# Reading a nanobody interface, substitution by substitution

The surface this nanobody covers is mostly helical, with hydrophobic side chains lying among charged ones. It belongs to a cytoplasmic protein from the Brucella/Ochrobactrum group, and the sequence shown may be just one domain.

Target: MDDTASFPEMEDGEDMETATRSETVAYIEQMLEQLSLMAKSMNYVLLAYMIEIALIEAREALHNEAES

Starting nanobody: QVQLVESGGGSVQAGGSLRLSCVASGDNFILELVGWFRQAPGKEREGVAALYVSDGSTYYADSVKGRFTVSLDNAKNTVYLQMNSLKPEDTALYYCAALASRPGPGGLRRRYHYWGQGTQVTVSA

Folding the sequences together gives this model.
Amino acid sequence: MDDTASFPEMEDGEDMETATRSETVAYIEQMLEQLSLMAKSMNYVLLAYMIEIALIEAREALHNEAES
Amino acid sequence: QVQLVESGGGSVQAGGSLRLSCVASGDNFILELVGWFRQAPGKEREGVAALYVSDGSTYYADSVKGRFTVSLDNAKNTVYLQMNSLKPEDTALYYCAALASRPGPGGLRRRYHYWGQGTQVTVSA
Repeated sequence: MDDTASFPEMEDGEDMETATRSETVAYIEQMLEQLSLMAKSMNYVLLAYMIEIALIEAREALHNEAES
Repeated sequence: QVQLVESGGGSVQAGGSLRLSCVASGDNFILELVGWFRQAPGKEREGVAALYVSDGSTYYADSVKGRFTVSLDNAKNTVYLQMNSLKPEDTALYYCAALASRPGPGGLRRRYHYWGQGTQVTVSA
């Protein structure tokens, strides 16, 4: 695995975990956007509506990660 | 707490029109997504129309496209469904639904989904 040294611990720990969380949320948001477009293109109205609820929450989560 | 109250349902003949209203009331909330759903006896609930408040975009079930129009008066927190060229197949209990956000602890916004009680629409041949 990666060599993470004690003195560089401040370089790896918090930054790596934060980037992973932010990257994960951004990926989730992007996937939900595509799923919403797919549901809309097939006129699955209830499905698109439910995906949009999740998308709104994902965008909030992404915003919160950017502020921390 | 947000409450959704539908009105405007009733009985009409095929080819007629109705306008449904859904008033959202409560303290310090913002509507983010609104929709209309319907359920006929013995059937699954289905989506009819939705409106995304952020960009005003709408979409409709194929069965109502061109006949129904969803709209929002954001100043009055009122969602409308204009139903034209009604058919017997449109007979159902119609529900308003909304996703609303409110300020939460620490300045974070919290979102909740709400349903109305439903208003009956009956279309006779």

Every structure and effect on binding described here comes from calculation, not experiment. Residues are numbered sequentially along each chain, not by an antibody scheme. All substitutions are in the binder, and each candidate is compared with the parent sequence, the best design up to that point.

## Y112S and H113L

In CDR3, Tyr112 has no lasting target contact, while His113 hydrogen-bonds to target Tyr49 and lies against it and Ile53. What happens when they become serine and leucine?

Prediction: The pair is computed to be unfavorable. No reliable pose emerges. Leucine cannot form the histidine's hydrogen bond, a possible cause, but the two effects are not separated.

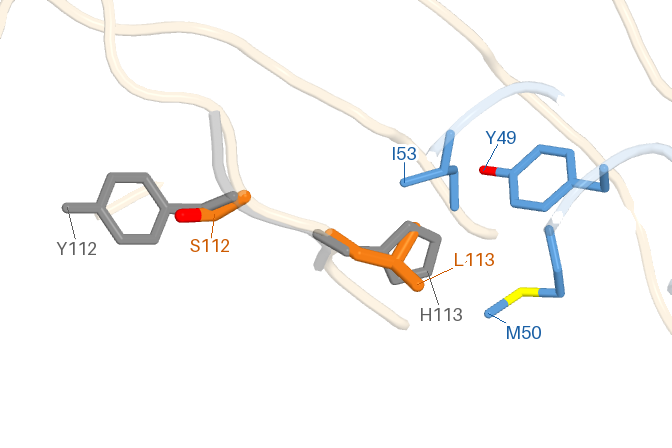
H113L and Y112S near target Tyr49, Met50 and Ile53, with old side chains gray, new ones orange and target residues blue. Dashes in these pictures mark polar contacts in a single prediction; some don't hold up in repeat predictions, and the text doesn't count them.

## E32Y and L99E

Glu32 in CDR1 touches target Ile56, and Leu99 in CDR3 rests on target Ile53 and Ile56. How do tyrosine and glutamate fare in their places?

Prediction: This candidate comes out behind, with an uncertain pose. A carboxylate may be poorly suited to the two isoleucines, though Tyr32 could also contribute.

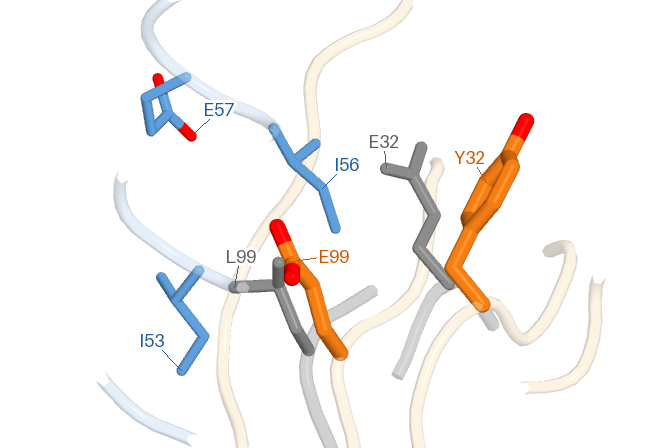
L99E and E32Y with target Ile53, Ile56 and Glu57.

## L99K

What if only Leu99 changes, bringing lysine to target Ile53 and Ile56?

Prediction: Lysine is predicted to diminish binding. The complex cannot be modelled with confidence. Although target glutamates lie nearby, placing a charge over this hydrophobic patch is probably costly.

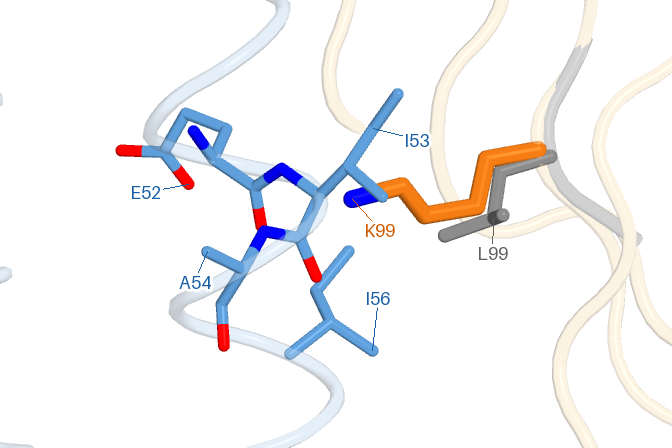
L99K overlaid on the parent's pose, with target Glu52, Ile53 and Ile56.

## Y59H

Tyr59 in CDR2 contacts target Lys40, Val45 and Ala48 and hydrogen-bonds to the backbone of Val45 and Tyr49. What does histidine do here?

Prediction: It is strongly favored by the calculation and enters the parent sequence. His59 stays against target Lys40 and Val45 and hydrogen-bonds to the Lys40 backbone, while binder Leu33 now reaches target Ile53. The smaller ring may let the surfaces settle together better.

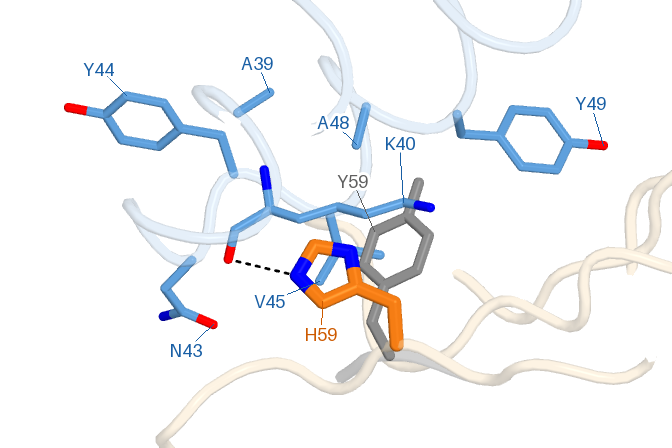
Y59H with target Lys40, Val45, Ala48 and Tyr49.

## Y52H and A97L

Binder Tyr52 in CDR2 leans on target Lys40 and Glu52, and Ala97 in CDR3 only grazes target Tyr49. What follows from histidine and leucine at these sites?

Prediction: Together they come out far behind. With no dependable pose, the cause is unclear, though leucine may need more room than the alanine site offers.

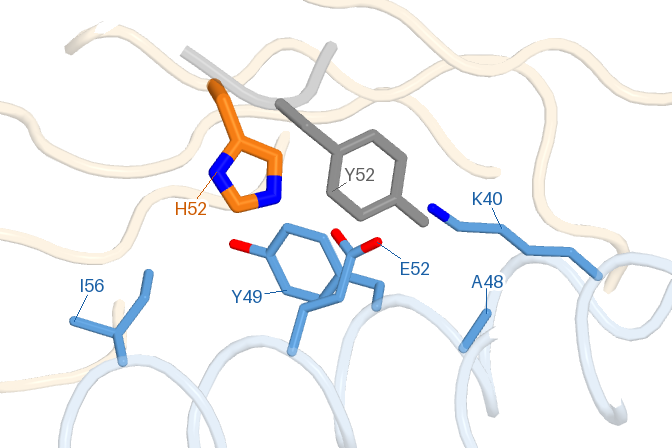
Y52H with target Lys40, Tyr49 and Glu52.

## H59Y and L99S

His59 touches target Lys40 and Val45 and bonds to the Lys40 backbone, while Leu99 covers target Ile53 and Ile56. How does tyrosine at 59 fare alongside serine at 99?

Prediction: The combination is computed to be highly unfavorable, and its pose is unresolved. Undoing Y59H could explain this by itself, although serine also offers the isoleucines little nonpolar surface.

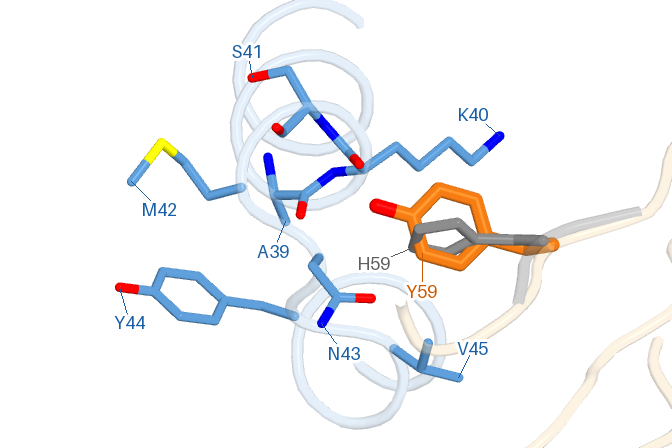
H59Y overlaid on the parent's pose, with target Lys40, Asn43 and Val45.

## G35Y and A97V

Gly35 in CDR1 and Ala97 each brush target Tyr49. What is the effect of enlarging them to tyrosine and valine?

Prediction: The calculation strongly disfavors the pair and finds no trustworthy pose. The small residues may leave space that target Tyr49 needs, but neither substitution can be blamed alone.

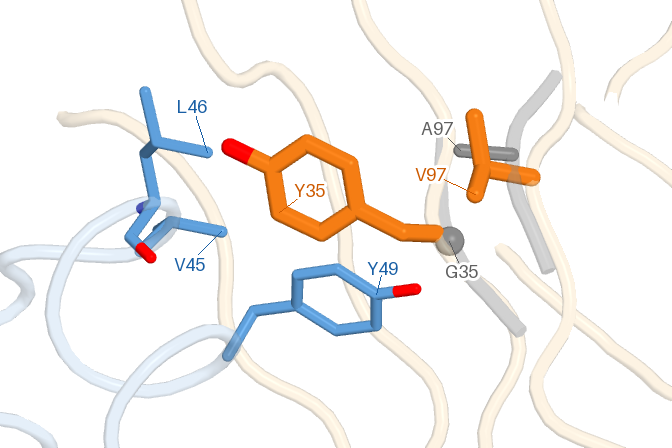
G35Y and A97V with target Val45, Leu46 and Tyr49.

## E32R

Glu32 touches target Ile56, on a helix rich in glutamates. What does reversing its charge with arginine do?

Prediction: The reversal is predicted to diminish binding. Arg32 still touches target Ile56 but gains no salt bridge. Binder Leu33 loses target Ile53, and binder Arg111 shifts from target Ile56 to Glu57, so weakened hydrophobic packing may be responsible.

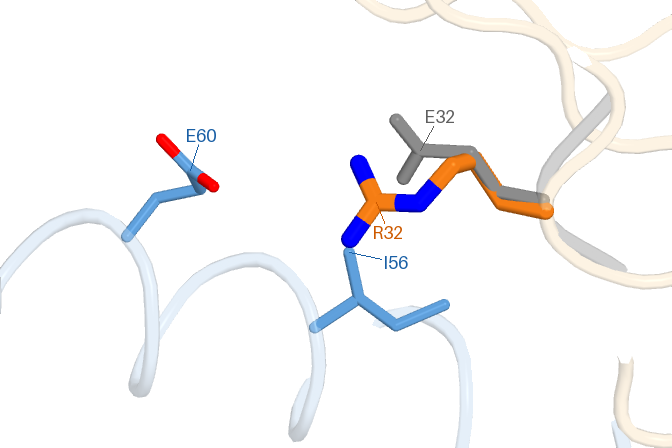
E32R with target Ile56 and Glu60.

## L33R

Leu33 in CDR1 nestles against target Tyr49, Glu52 and Ile53. How does arginine compare?

Prediction: Arginine comes out far behind, without a credible pose. It could in principle pair with target Glu52, but a long, charged side chain probably fits badly between Tyr49 and Ile53.

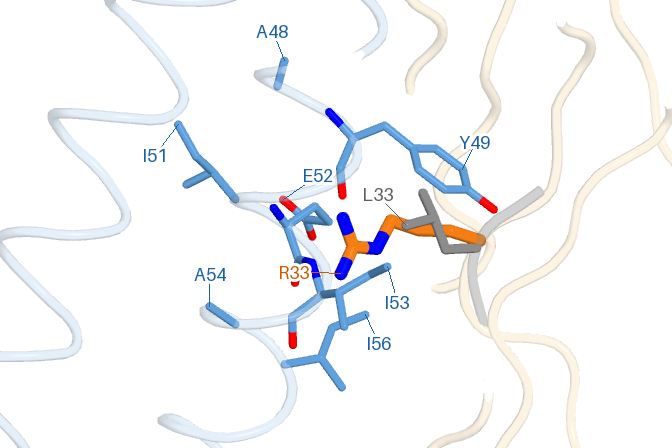
L33R overlaid on the parent's pose, with target Tyr49, Glu52 and Ile53.

## L33G

What if glycine replaces Leu33, removing the side chain that meets target Tyr49, Glu52 and Ile53?

Prediction: This is predicted to diminish binding sharply. The binder's placement becomes uncertain. Glycine presumably leaves a gap at the center of the interface and may loosen the loop.

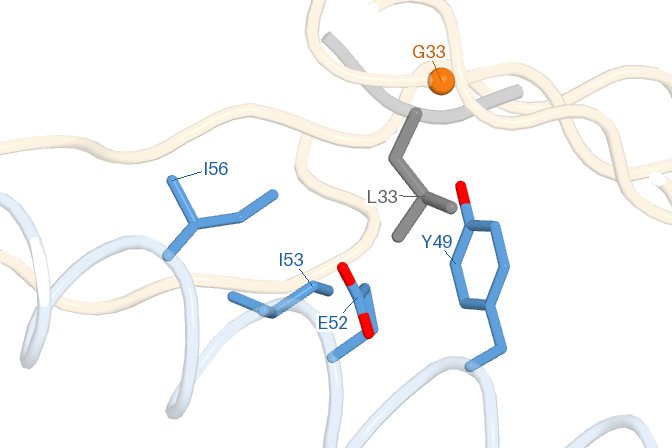
L33G overlaid on the parent's pose, with target Tyr49, Glu52 and Ile53.

## Y52T and L99Y

Binder Tyr52 contacts target Lys40 and Glu52, and Leu99 contacts target Ile53 and Ile56. What comes of threonine at 52 with tyrosine at 99?

Prediction: The pair is predicted to boost binding, and both substitutions are carried forward. Thr52 hydrogen-bonds to target Glu52. Tyr99 keeps both isoleucine contacts and extends to target Glu57, forming a hydrogen bond. Binder His59 loses its bond to the target Lys40 backbone but picks up Ala48. Tyrosine seems suited to a hydrophobic patch with an acidic rim, though the credit cannot be divided.

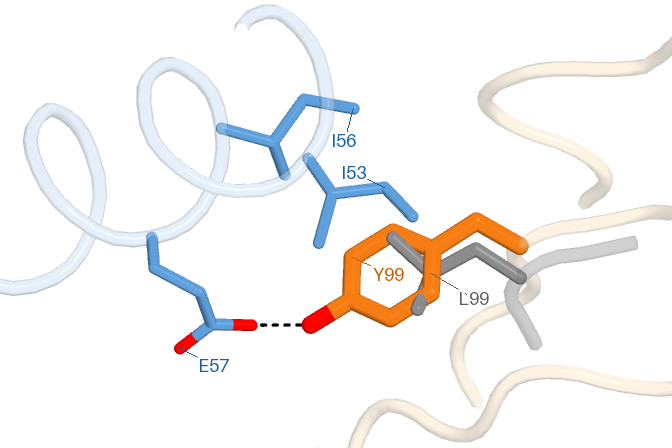
L99Y with target Ile53, Ile56 and Glu57.

## H113L

His113 lies against target Tyr49 and hydrogen-bonds to it. How does leucine fare here with Tyr112 left in place?

Prediction: It is computed to be highly unfavorable. Leu113 touches target Tyr49 and Ile53, and the backbone of binder Ala97 now bonds to Tyr49. These additions apparently cannot replace the histidine's ring and hydrogen bond.

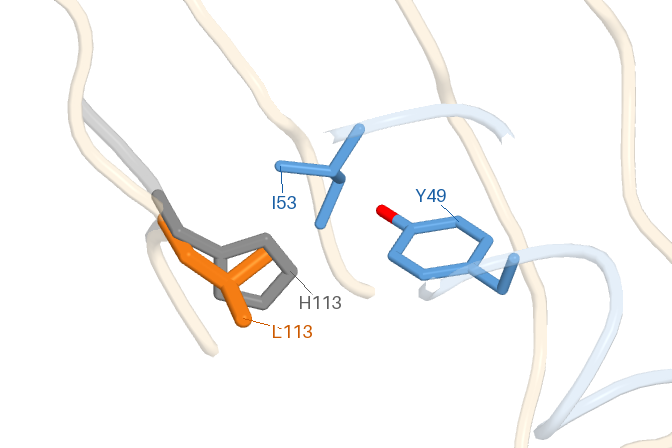
H113L with target Tyr49 and Ile53.

## A97L

Ala97 makes only glancing contact with target Tyr49. What does leucine do as the sole substitution?

Prediction: The candidate comes out far behind. Leu97 presses on target Tyr49, which gains a hydrogen bond to the binder's Tyr99 backbone but loses contact with framework Phe37. The added bulk seems to disturb the seating of Tyr49, which could also account for the earlier result with Y52H.

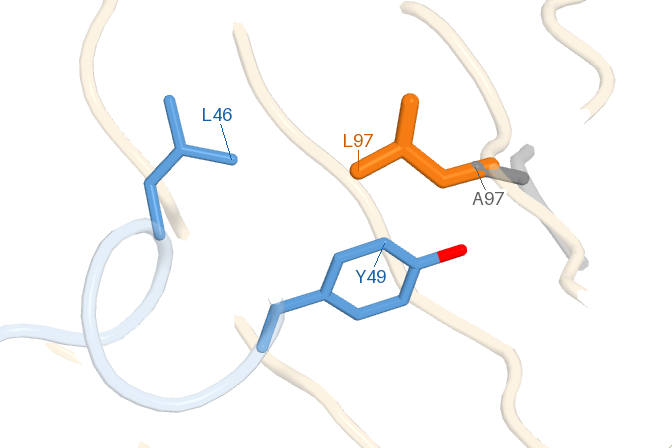
A97L with target Leu46 and Tyr49.

## R111N

Arg111 in CDR3 touches target Ile56 and forms a salt bridge with Glu60. What changes with the shorter, neutral asparagine?

Prediction: The calculation finds little difference, and the parent sequence stays. Asn111 contacts and hydrogen-bonds to target Glu57, while binder Glu32 sits near the like-charged target Glu60. The new bond may offset the lost salt bridge.

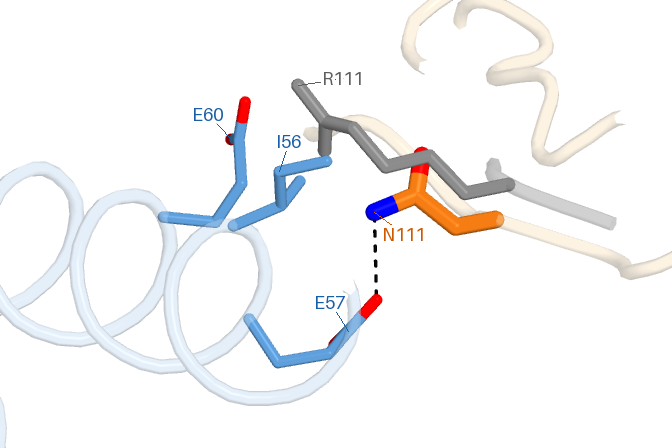
R111N with target Ile56, Glu57 and Glu60.

## H59V

His59 now rests against target Lys40, Val45 and Ala48. How does valine compare?

Prediction: Valine is favored by the calculation and joins the parent sequence. It keeps those contacts and adds target Asn43, while binder Ser57 gains a hydrogen bond to target Lys40. From tyrosine through histidine to valine, the trend suggests that this site suits a compact side chain.

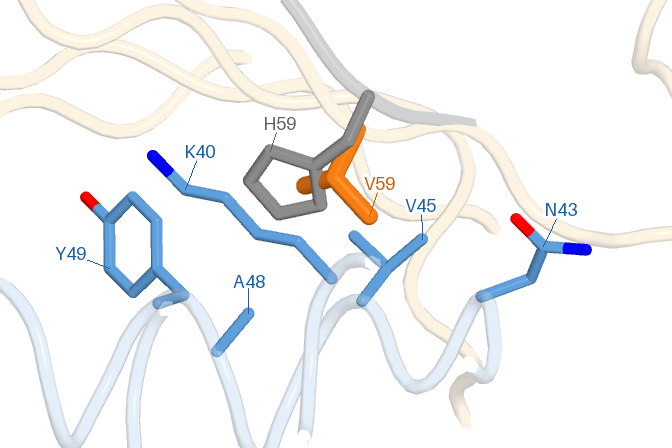
H59V with target Lys40, Asn43, Val45 and Ala48.

## G35I

Gly35 scarcely meets target Tyr49. What does an isoleucine side chain do here?

Prediction: Isoleucine is computed to be unfavorable. It reaches target Val45, Leu46 and Tyr49, but Tyr49 loses binder Phe37 and switches its hydrogen bond from the binder's Ala98 backbone to that of Tyr99. Target Ile56 also trades binder Glu32 for Leu33. The new packing probably comes at the expense of a better existing fit.

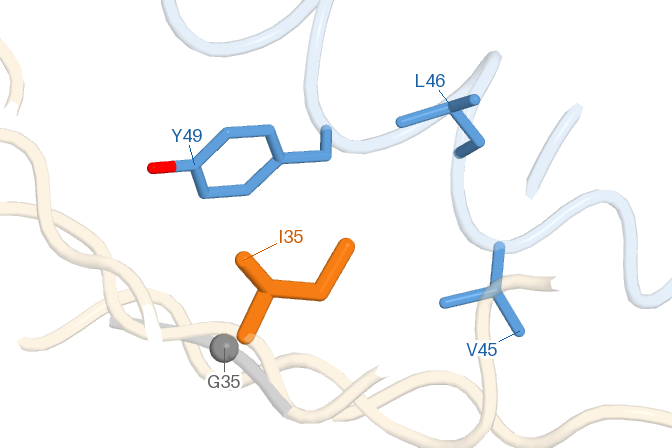
G35I with target Val45, Leu46 and Tyr49.

## L33F and R111Q

Leu33 touches target Tyr49, Glu52 and Ile53, while Arg111 contacts target Ile56 and Glu60, forming a salt bridge with the latter. How do phenylalanine and glutamine fare?

Prediction: The calculation strongly disfavors them. Phe33 retains target Tyr49 and Glu52 but loses Ile53, and Gln111 keeps its neighbors without the salt bridge. Binder Thr52 gains a bond to target Lys40, and binder Ala97 packs against target Tyr49. Since asparagine was tolerated at 111, Phe33 is the likelier cause, though it is not tested alone.

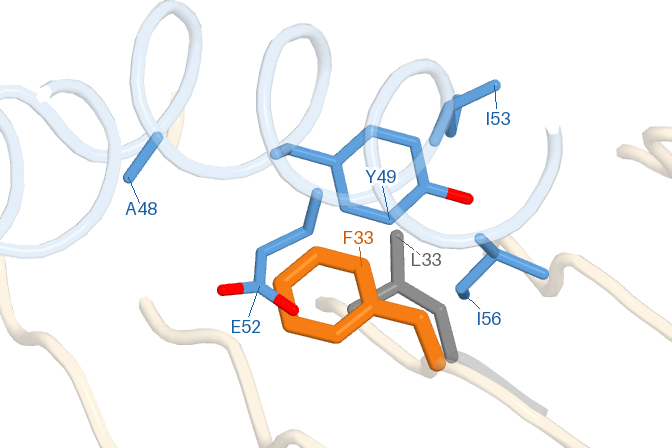
L33F with target Tyr49, Glu52 and Ile53.

## L33Y

What if tyrosine alone takes Leu33's place against target Tyr49, Glu52 and Ile53?

Prediction: Tyrosine is predicted to diminish binding greatly. Like phenylalanine, it keeps target Tyr49 and Glu52 but misses Ile53, and binder Thr52 again bonds to target Lys40. A flat ring seems unable to fill this site as branched leucine does.

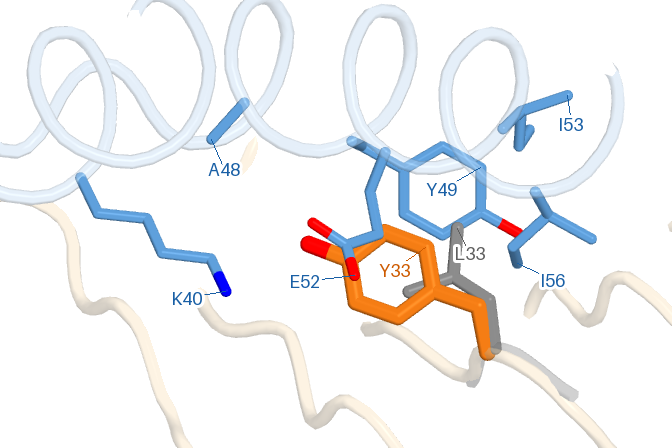
L33Y with target Tyr49, Glu52 and Ile53.

## What the predictions favor on this target

The best design carries Y52T, Y59V and L99Y. It comes out far ahead of the starting nanobody in the prediction, with a confidently modelled interface.

Final nanobody: QVQLVESGGGSVQAGGSLRLSCVASGDNFILELVGWFRQAPGKEREGVAALTVSDGSTVYADSVKGRFTVSLDNAKNTVYLQMNSLKPEDTALYYCAAYASRPGPGGLRRRYHYWGQGTQVTVSA

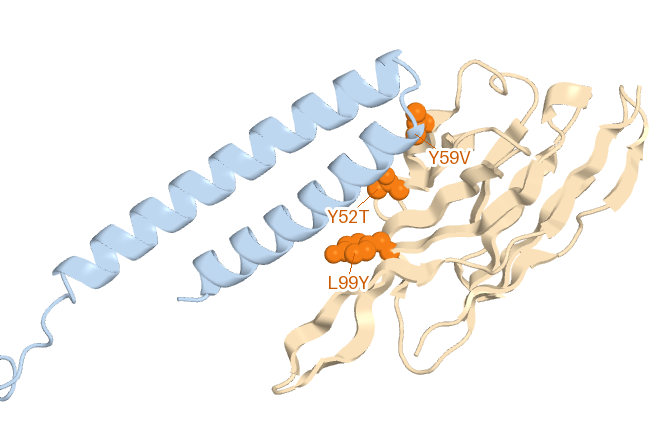
The whole final complex, with the target pale blue, the binder pale orange and side chains that differ from the start as orange spheres.

Target Tyr49 appears to anchor the interface, surrounded by binder Leu33, Phe37, His113 and the Ala98 backbone. The predictions favor leucine at 33, hydrogen-bonding histidine at 113, and small residues at 35 and 97 that leave Tyr49 room.

Near target Lys40, Val45 and Ala48, they favor compact valine at binder position 59, while framework Asp62 and Lys65 hydrogen-bond to target Asn43. Two hydroxyl-bearing residues are favored as a pair: Thr52, which bonds to target Glu52, and Tyr99, which covers target Ile53 and Ile56 and bonds to Glu57. Binder position 111 accepts either arginine or asparagine.

The calculations argue against charge at binder positions 33 and 99, arginine at 32, glycine or aromatic rings at 33, and extra bulk beside target Tyr49. Added contacts appear to help only when the fit around that tyrosine survives.